The target was the bacterial ribonuclease VapC.

Target sequence: MISLDTTFLIDLQREMAGTGVGPASRWLTENEEDCGVCAICLGELAEGLPQPDHPVLDYLLQRFVLLPVDRSVALSYGKLVRLLRSRGKLIGTNDLWIAATALAHGIPLLTRNLEELRQVPGLRVMTY

Starting minibinder: SKEERLKEKKEGMMELASGLLERAKARGNEEKVAKVEEVKKELDELYEEVKDNLDDLEEAFMAFFQIFLLKIR

Modelled complex:
């Protein structure tokens, strides 16, 4: 399984609003792994949509597995914050939750934000 | 024009489906080949259904997206 981040979901939605062809849609057609969507990523996508009940949200949840914030994710987040704070690293709160979700599931994260997320120890980072 | 945008949408979705079809054939995945062939047929049928009534292009685009996203598994 591969965790999809907000950058991928935004690109996919924009490509589907246009011709349907681009880096995100090409990656999705070439990928054979199941994909998950972190709850924070879904929320960030929803924030940018024209209305709160946009049908794209339902389509994404029919296609991808929702990765909720549970106890395992929360403890992974707390551990990650303590580690990065001790190193003087500042990463955005939402990116930390997204990374903590991928870490708790033991899965790679697909993102365009390689430089920031490579600072997260133990996180496998993929790009498209 | 709306008509040009709809045609570009169909052609783009067909390009993605054709690439997937070629990969499925190369792997000998007969089940995937059949799924992709059905998706291509559904995309053609949707285009023919909506091309003469473009009152809501966004709704047509979401229908293309739904076919592709949910049928290509």
């Amino acid at each position: 399984m591969i965790s999809l981040d907000t950058t991928f979901l935004i690109d996919l939605q924009r490509e589907m609003a246009g011709t349907g062809v681009g880096p995100a849609s090409r990656w999705l057609t070439e990928n054979e792994e199941d994909c998950g969507v972190c709850a924070i990523c879904l929320g960030e996508l929803a924030e940018g949509l024209p209305q709160p009940d946009h049908p794209v949200l339902d389509y994404l949840l029919q296609r991808f597995v929702l990765l909720p914030v549970d106890r395992s994710v929360a403890l992974s987040y707390g551990k990650l914050v303590r580690l990065l704070r001790s190193r003087g690293k500042l990463i955005g709160t939402n990116d930390l939750w997204i990374a903590a979700t991928a870490l708790a599931h033991g899965i790679p994260l697909l993102t365009r934000n390689l430089e920031e997320l490579r600072q997260v120890p133990g996180l496998r980072v993929m790009t498209y | 024009s709306k008509e040009e945008r709809l045609k570009e949408k169909k052609e783009g979705m067909m390009e993605l489906a054709s690439g997937l079809l070629e990969r499925a054939k190369a792997r000998g995945n007969e089940e995937k080949v059949a799924k992709v062939e059905e998706v291509k047929k559904e995309l053609d049928e949707l285009y023919e259904e909506v091309k003469d009534n473009l009152d809501d292009l966004e709704e047509a685009f979401m229908a293309f997206f739904q076919i592709f996203l949910l049928k290509i598994r």

All structures and binding outcomes described here were computed, not measured.

## Step 1

F65M + Q66A was predicted to boost binding and became the reference. On the binder's third helix, Phe65 had rested against target Leu12 and Met16, whereas Met65 reached Met16, Val56 and Tyr59. Ala66 gave up the glutamine's hydrogen bond to target Tyr59 but stayed against it. Flexible methionine may have fitted this hydrophobic patch better, although neither edit was tested alone.

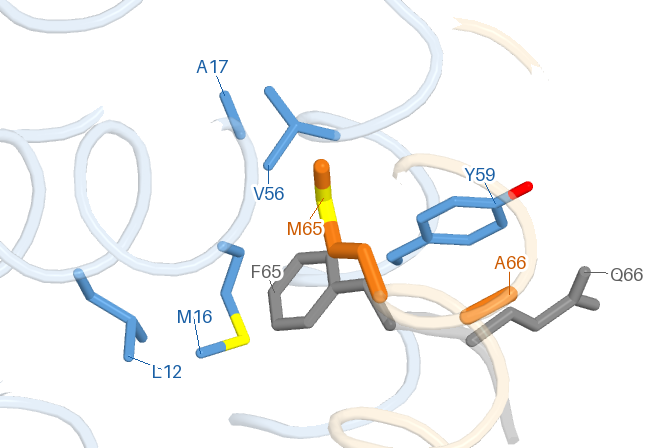
F65M + Q66A near target Leu12, Met16, Val56 and Tyr59, with old side chains gray, new ones orange and target residues blue. Each close-up shows one of several predicted models, with close polar atoms joined by dashes; the text goes by what most predictions agree on, which may be fewer bonds.

## Step 2

With L16F + I72E, the modelled interface deteriorated sharply, and the reference stood. Leu16, on the binder's first helix, had nestled among target Val21, Ser25, Arg26 and Thr29. Phenylalanine lost Ser25, and Glu72 lost the isoleucine's faint contact with target Thr29. The binder also shifted, perhaps to accommodate the larger ring.

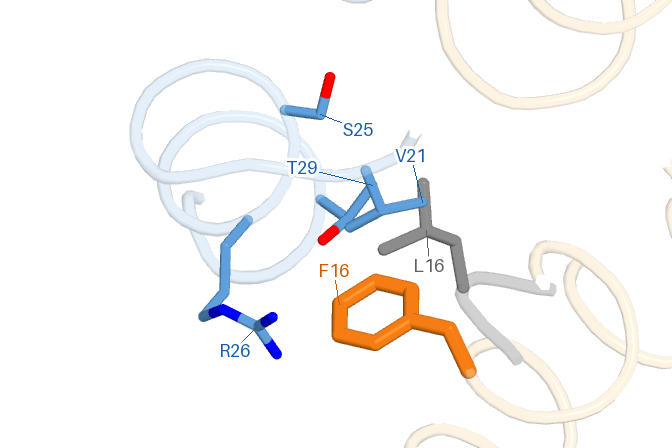
L16F beside target Val21, Ser25, Arg26 and Thr29.

## Step 3

E15S + L70R was far inferior by the score and was discarded. Serine removed binder Glu15's salt bridge to target Arg26. On the third helix, Leu70 had lain against target Tyr59 and Gln62, but arginine found no lasting partner, possibly because its charge was unwelcome near target Arg63.

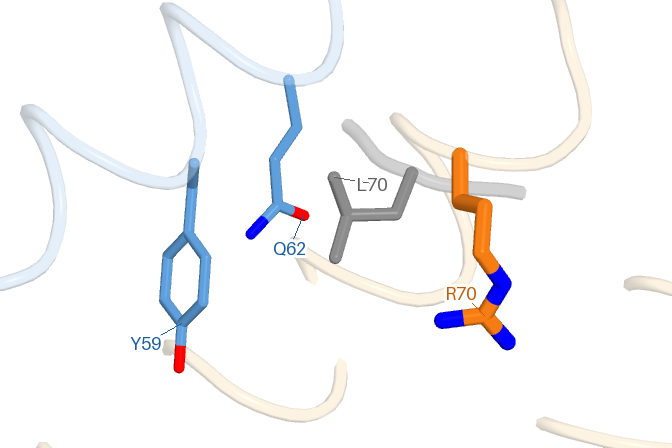
L70R with target Tyr59 and Gln62.

## Step 4

M65A + F68L + R73F was predicted to diminish binding greatly and was dropped. The model could not place this variant reliably. Binder Met65 and Phe68 had together covered target Met16, Ser25, Leu28, Thr29, Val56 and Tyr59, so shrinking both plausibly removed too much buried surface. The effect of replacing the terminal Arg73, previously against target Arg63, could not be separated.

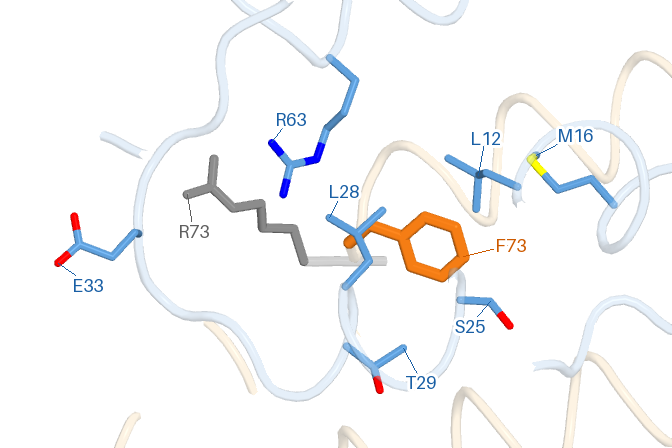
R73F with target Leu12, Met16, Leu28, Thr29 and Arg63.

## Step 5

The modelled interface improved with L20K + A60L + F61I, which became the reference. Binder Leu20 had only grazed target Thr29. Lysine lay against it, hydrogen-bonded to its backbone and formed a salt bridge with target Glu32, suggesting a better match to this acidic edge.

On the third helix, position 60 stayed clear of the target, and Ile61 only brushed Met16, Ala17 and Gly18, where phenylalanine had pressed on Gly18 and Thr19. Elsewhere, binder Arg23 paired with target Glu30, while binder Glu15 lost its bridge to Arg26. No single edit could be credited.

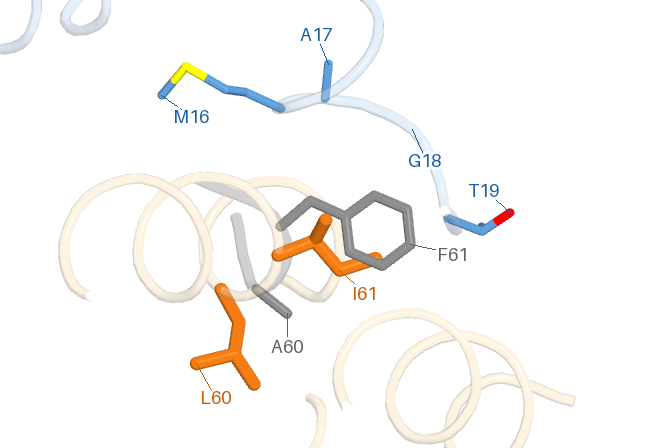
F61I + A60L near target Met16, Ala17, Gly18 and Thr19.

## Step 6

The G12F + L16W variant was predicted to bind much more weakly, leaving the reference unchanged. No dependable binding mode emerged. Binder Gly12 had skimmed target Val21, which also adjoined binder Leu16, so two large rings on successive helical turns probably overcrowded that spot.

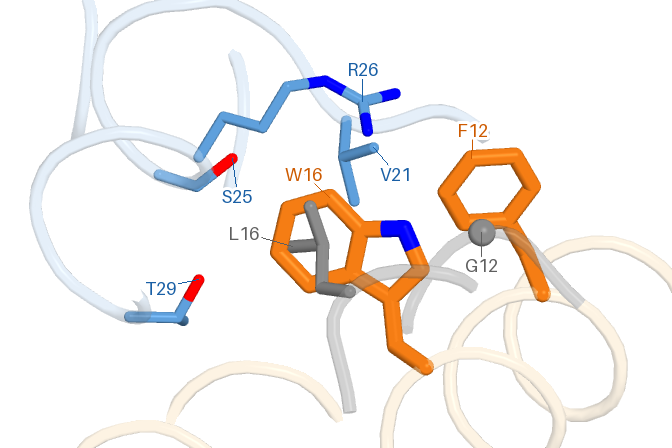
L16W + G12F with target Val21, Ser25, Arg26 and Thr29.

## Step 7

M65Q + L70G proved far inferior by the score and was set aside. Binder Gln65 kept the contact with target Met16 and added a hydrogen bond to Ser25. Gly70, however, retained only traces of the leucine's contacts along target Tyr59, Gln62 and Arg63, and binder Lys20 lost its salt bridge. The new hydrogen bond apparently could not offset these losses, and glycine may also have loosened the helix.

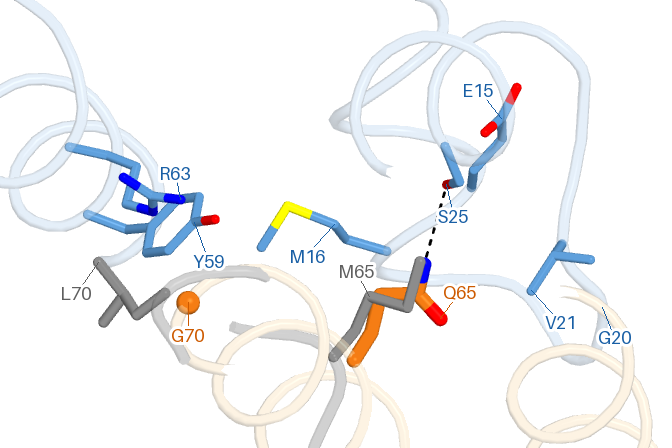
M65Q + L70G with target Met16, Ser25, Tyr59 and Arg63.

## Step 8

G12A + E15S gave a variant predicted to bind more tightly, and it became the reference. Where binder Gly12 had hardly reached target Val21, alanine's methyl group settled against Gly20 and Val21. Binder Glu8 also gained a hydrogen bond to target Thr19.

Binder position 15 had no persistent partner before or after. Its salt bridge had vanished in step 5, so serine probably cost less than in step 3. Alanine, which fills small gaps and favors helices, was the likelier contributor, though it was not isolated.

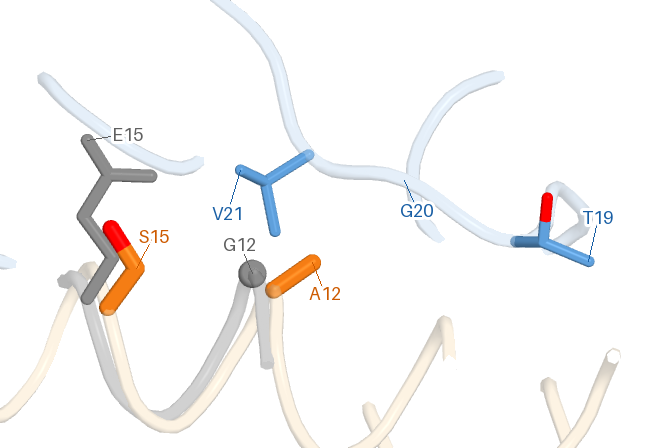
G12A + E15S near target Thr19, Gly20 and Val21.

## Step 9

E8Y + L70F + I72M caused the modelled interface to deteriorate greatly and was not kept. On the first helix, Tyr8 covered target Thr19 and Gly20 but lacked the glutamate's hydrogen bond to Thr19. On the third, Phe70 met target Gln62 instead of Arg63, and Met72 held target Thr29 more loosely than isoleucine had. Extra bulk seemed a poor substitute for the earlier fit.

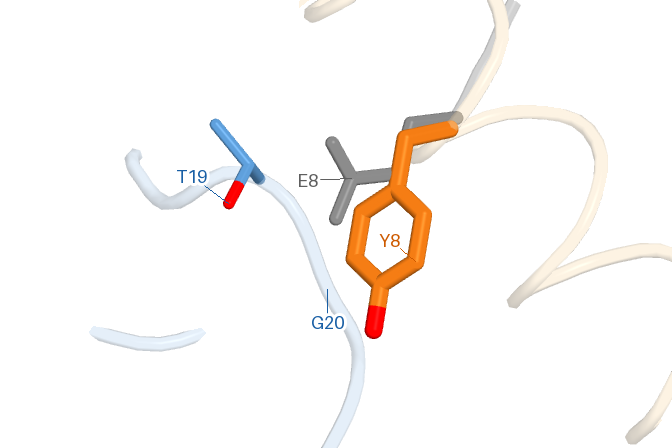
E8Y beside target Thr19 and Gly20.

## Step 10

A large drop in predicted binding followed K9A + M62L + M65K, so the reference remained. Binder Lys9 had hydrogen-bonded to the backbone of target Glu15, Gly18 and Gly20, where a helix ends in a loop and exposed carbonyls suit a positive side chain. Ala9 merely touched Thr19.

Binder Lys65 took over those bonds while staying against target Met16, and Leu62 traded target Ala17 for Pro55. Yet binder Ala12 lost target Val21, and Leu16 lost Thr29. Supplying the same bonds from another helix may have disturbed the surrounding fit.

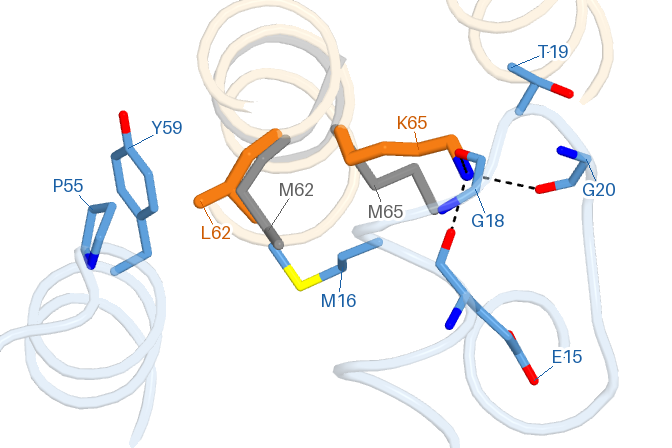
M62L + M65K with target Glu15, Met16, Gly18, Gly20, Pro55 and Tyr59.

## Step 11

R5A + K32M was inferior by the score and was not adopted. Binder Arg5 had leaned on target Thr19, which alanine scarcely reached. On the second helix, Met32 lost the lysine's marginal contact with target Glu32. Both edits removed positive charge at the rim, and the first helix seemed to loosen, with Ala12 losing target Val21 and Leu16 losing Ser25.

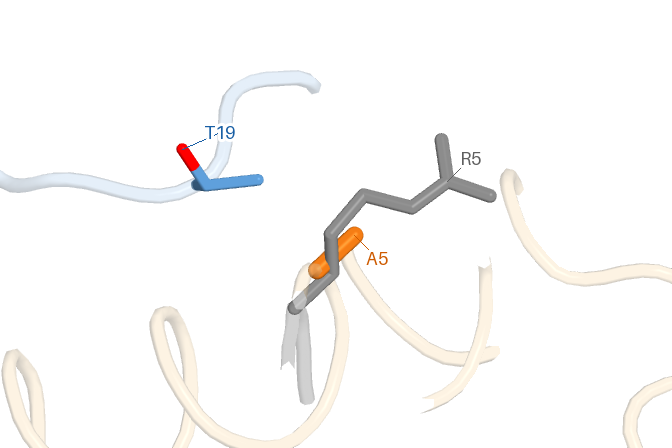
R5A beside target Thr19.

## Step 12

K9A + R23M + R73V was predicted to diminish binding severely and was rejected. Binder Ala9 abandoned the lysine's bonds to the target loop, and Met23 touched target Glu30 without the arginine's salt bridge. Binder Val73 removed a like charge near target Arg63 and reached Leu28 and Thr29. The binder nevertheless shifted, plausibly because the first helix had lost polar anchors at both ends.

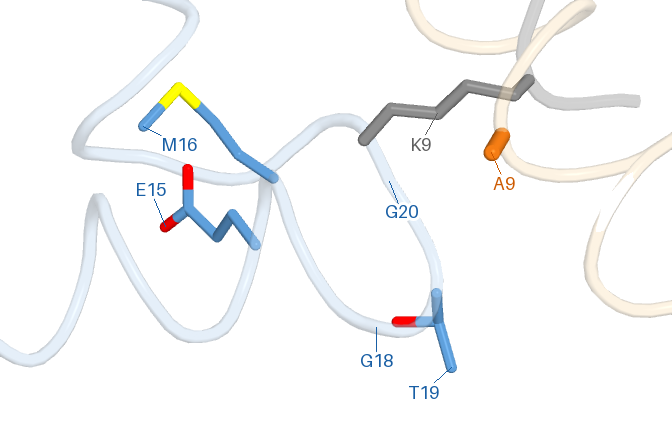
K9A with target Glu15, Gly18, Thr19 and Gly20.

## Step 13

The reference was retained over L16I + R27M, which was predicted to bind far more weakly. The variant's placement was uncertain. Binder Arg27 had lacked a stable target partner, which directed suspicion to position 16. Isoleucine matches leucine in size but branches nearer the backbone, and may have fitted poorly between target Val21 and Thr29.

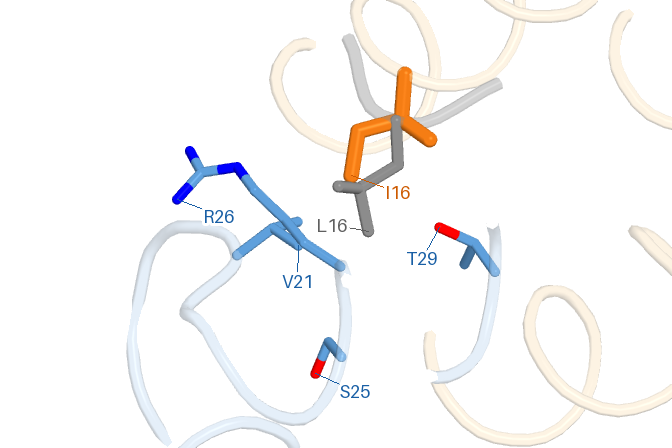
L16I with target Val21, Ser25, Arg26 and Thr29.

## Step 14

R23Y + M65R was far inferior by the score and went no further. No trustworthy complex was obtained. Tyrosine could not reproduce binder Arg23's salt bridge with target Glu30, and Arg65 introduced charge where methionine had touched hydrophobic target Met16. Either could have been responsible.

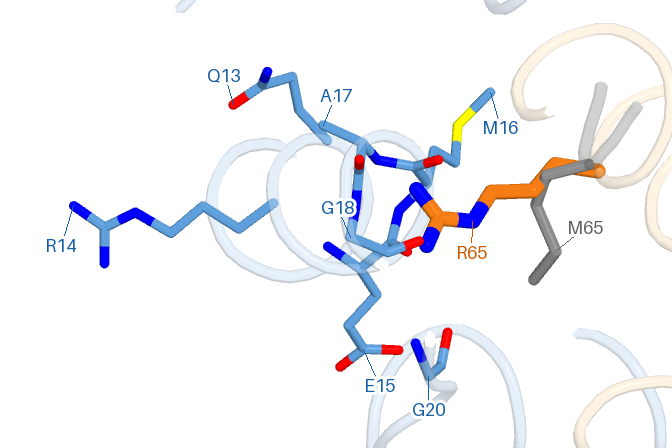
M65R laid onto the reference pose, near target Arg14, Glu15, Met16 and Gly18.

## Step 15

Under M62F + R73W, the modelled interface deteriorated markedly, and the reference held. Binder Met62 had spanned target Met16, Ala17, Val56 and Tyr59, and phenylalanine exchanged Tyr59 for His54. Binder Trp73 spread over target Leu12, Met16, Ser25, Leu28 and Thr29, hydrogen-bonding to the last. Meanwhile, binder Lys9 lost its bonds to target Thr19 and Gly20, and Ala12 left Val21. The rings may have gained surface at the first helix's expense.

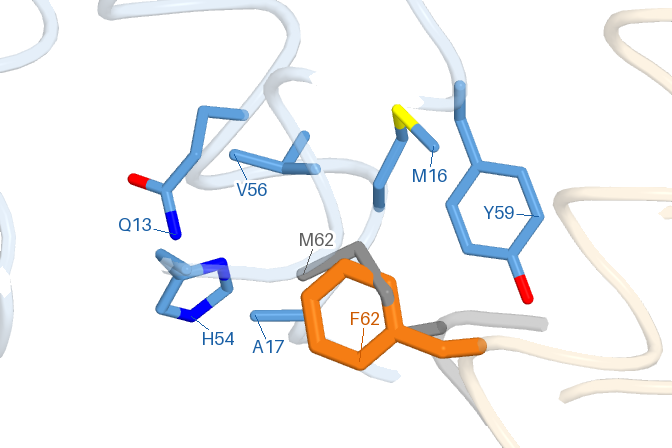
M62F with target Met16, Ala17, His54, Val56 and Tyr59.

## Step 16

K20Y + M62I + F68H was predicted to diminish binding greatly and was discarded. The model gave no reliable arrangement, so the cause remained unresolved. The edits replaced binder Lys20, which had bonded to the backbone of target Thr29, put a branched side chain where Met62 had fitted against target Val56 and Tyr59, and made position 68, which had grazed Thr29, more polar.

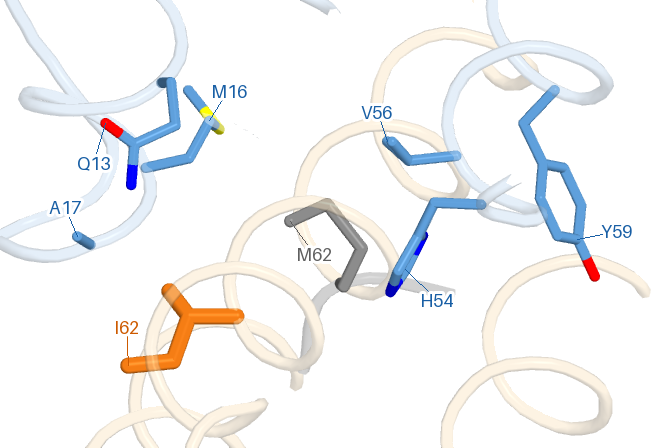
M62I with target Met16, Ala17, Val56 and Tyr59.

## The final design

The best design came from step 8 and carried G12A + E15S + L20K + A60L + F61I + F65M + Q66A. It was far superior to the start by the score, and its interface was predicted with confidence.

Final sequence: SKEERLKEKKEAMMSLASGKLERAKARGNEEKVAKVEEVKKELDELYEEVKDNLDDLEELIMAFMAIFLLKIR

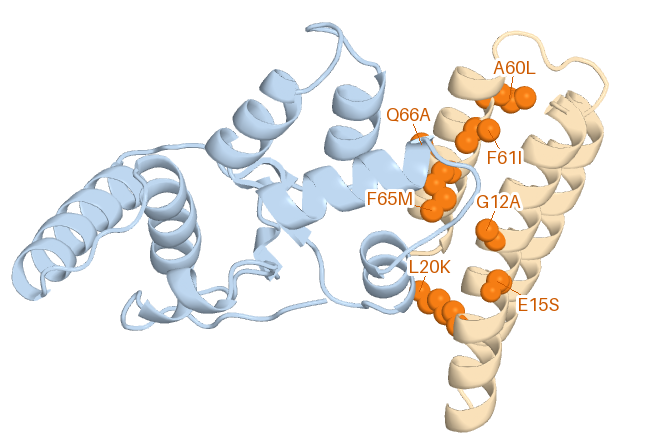
The final complex, with the target pale blue, the binder pale orange and side chains that differ from the start as orange spheres.

Because edits always came in groups, preferences at single positions remained inferences. On the binder's first helix, the predictions favored Lys9 for the target backbone at Glu15, Gly18 and Gly20, supported by binder Arg5 and Glu8 at target Thr19. They favored a small alanine at 12, leucine at 16 between target Val21 and Thr29, and positive side chains at 20 and 23 facing Thr29 and Glu30.

On the third helix, they favored flexible methionines at 62 and 65, which together covered target Met16, Val56 and Tyr59, with Ala66 against Tyr59. Binder Leu69, Leu70, Ile72 and Arg73 completed the contact along target Leu28, Thr29 and Arg63.

The predictions disfavored variants with aromatic rings at binder positions 12, 16, 62 or 73, isoleucine at 16, polar or very small residues at 65, or replacements for Lys9, Arg23 or Leu70. Added bulk appeared to help only where it preserved the first helix's fit against the target.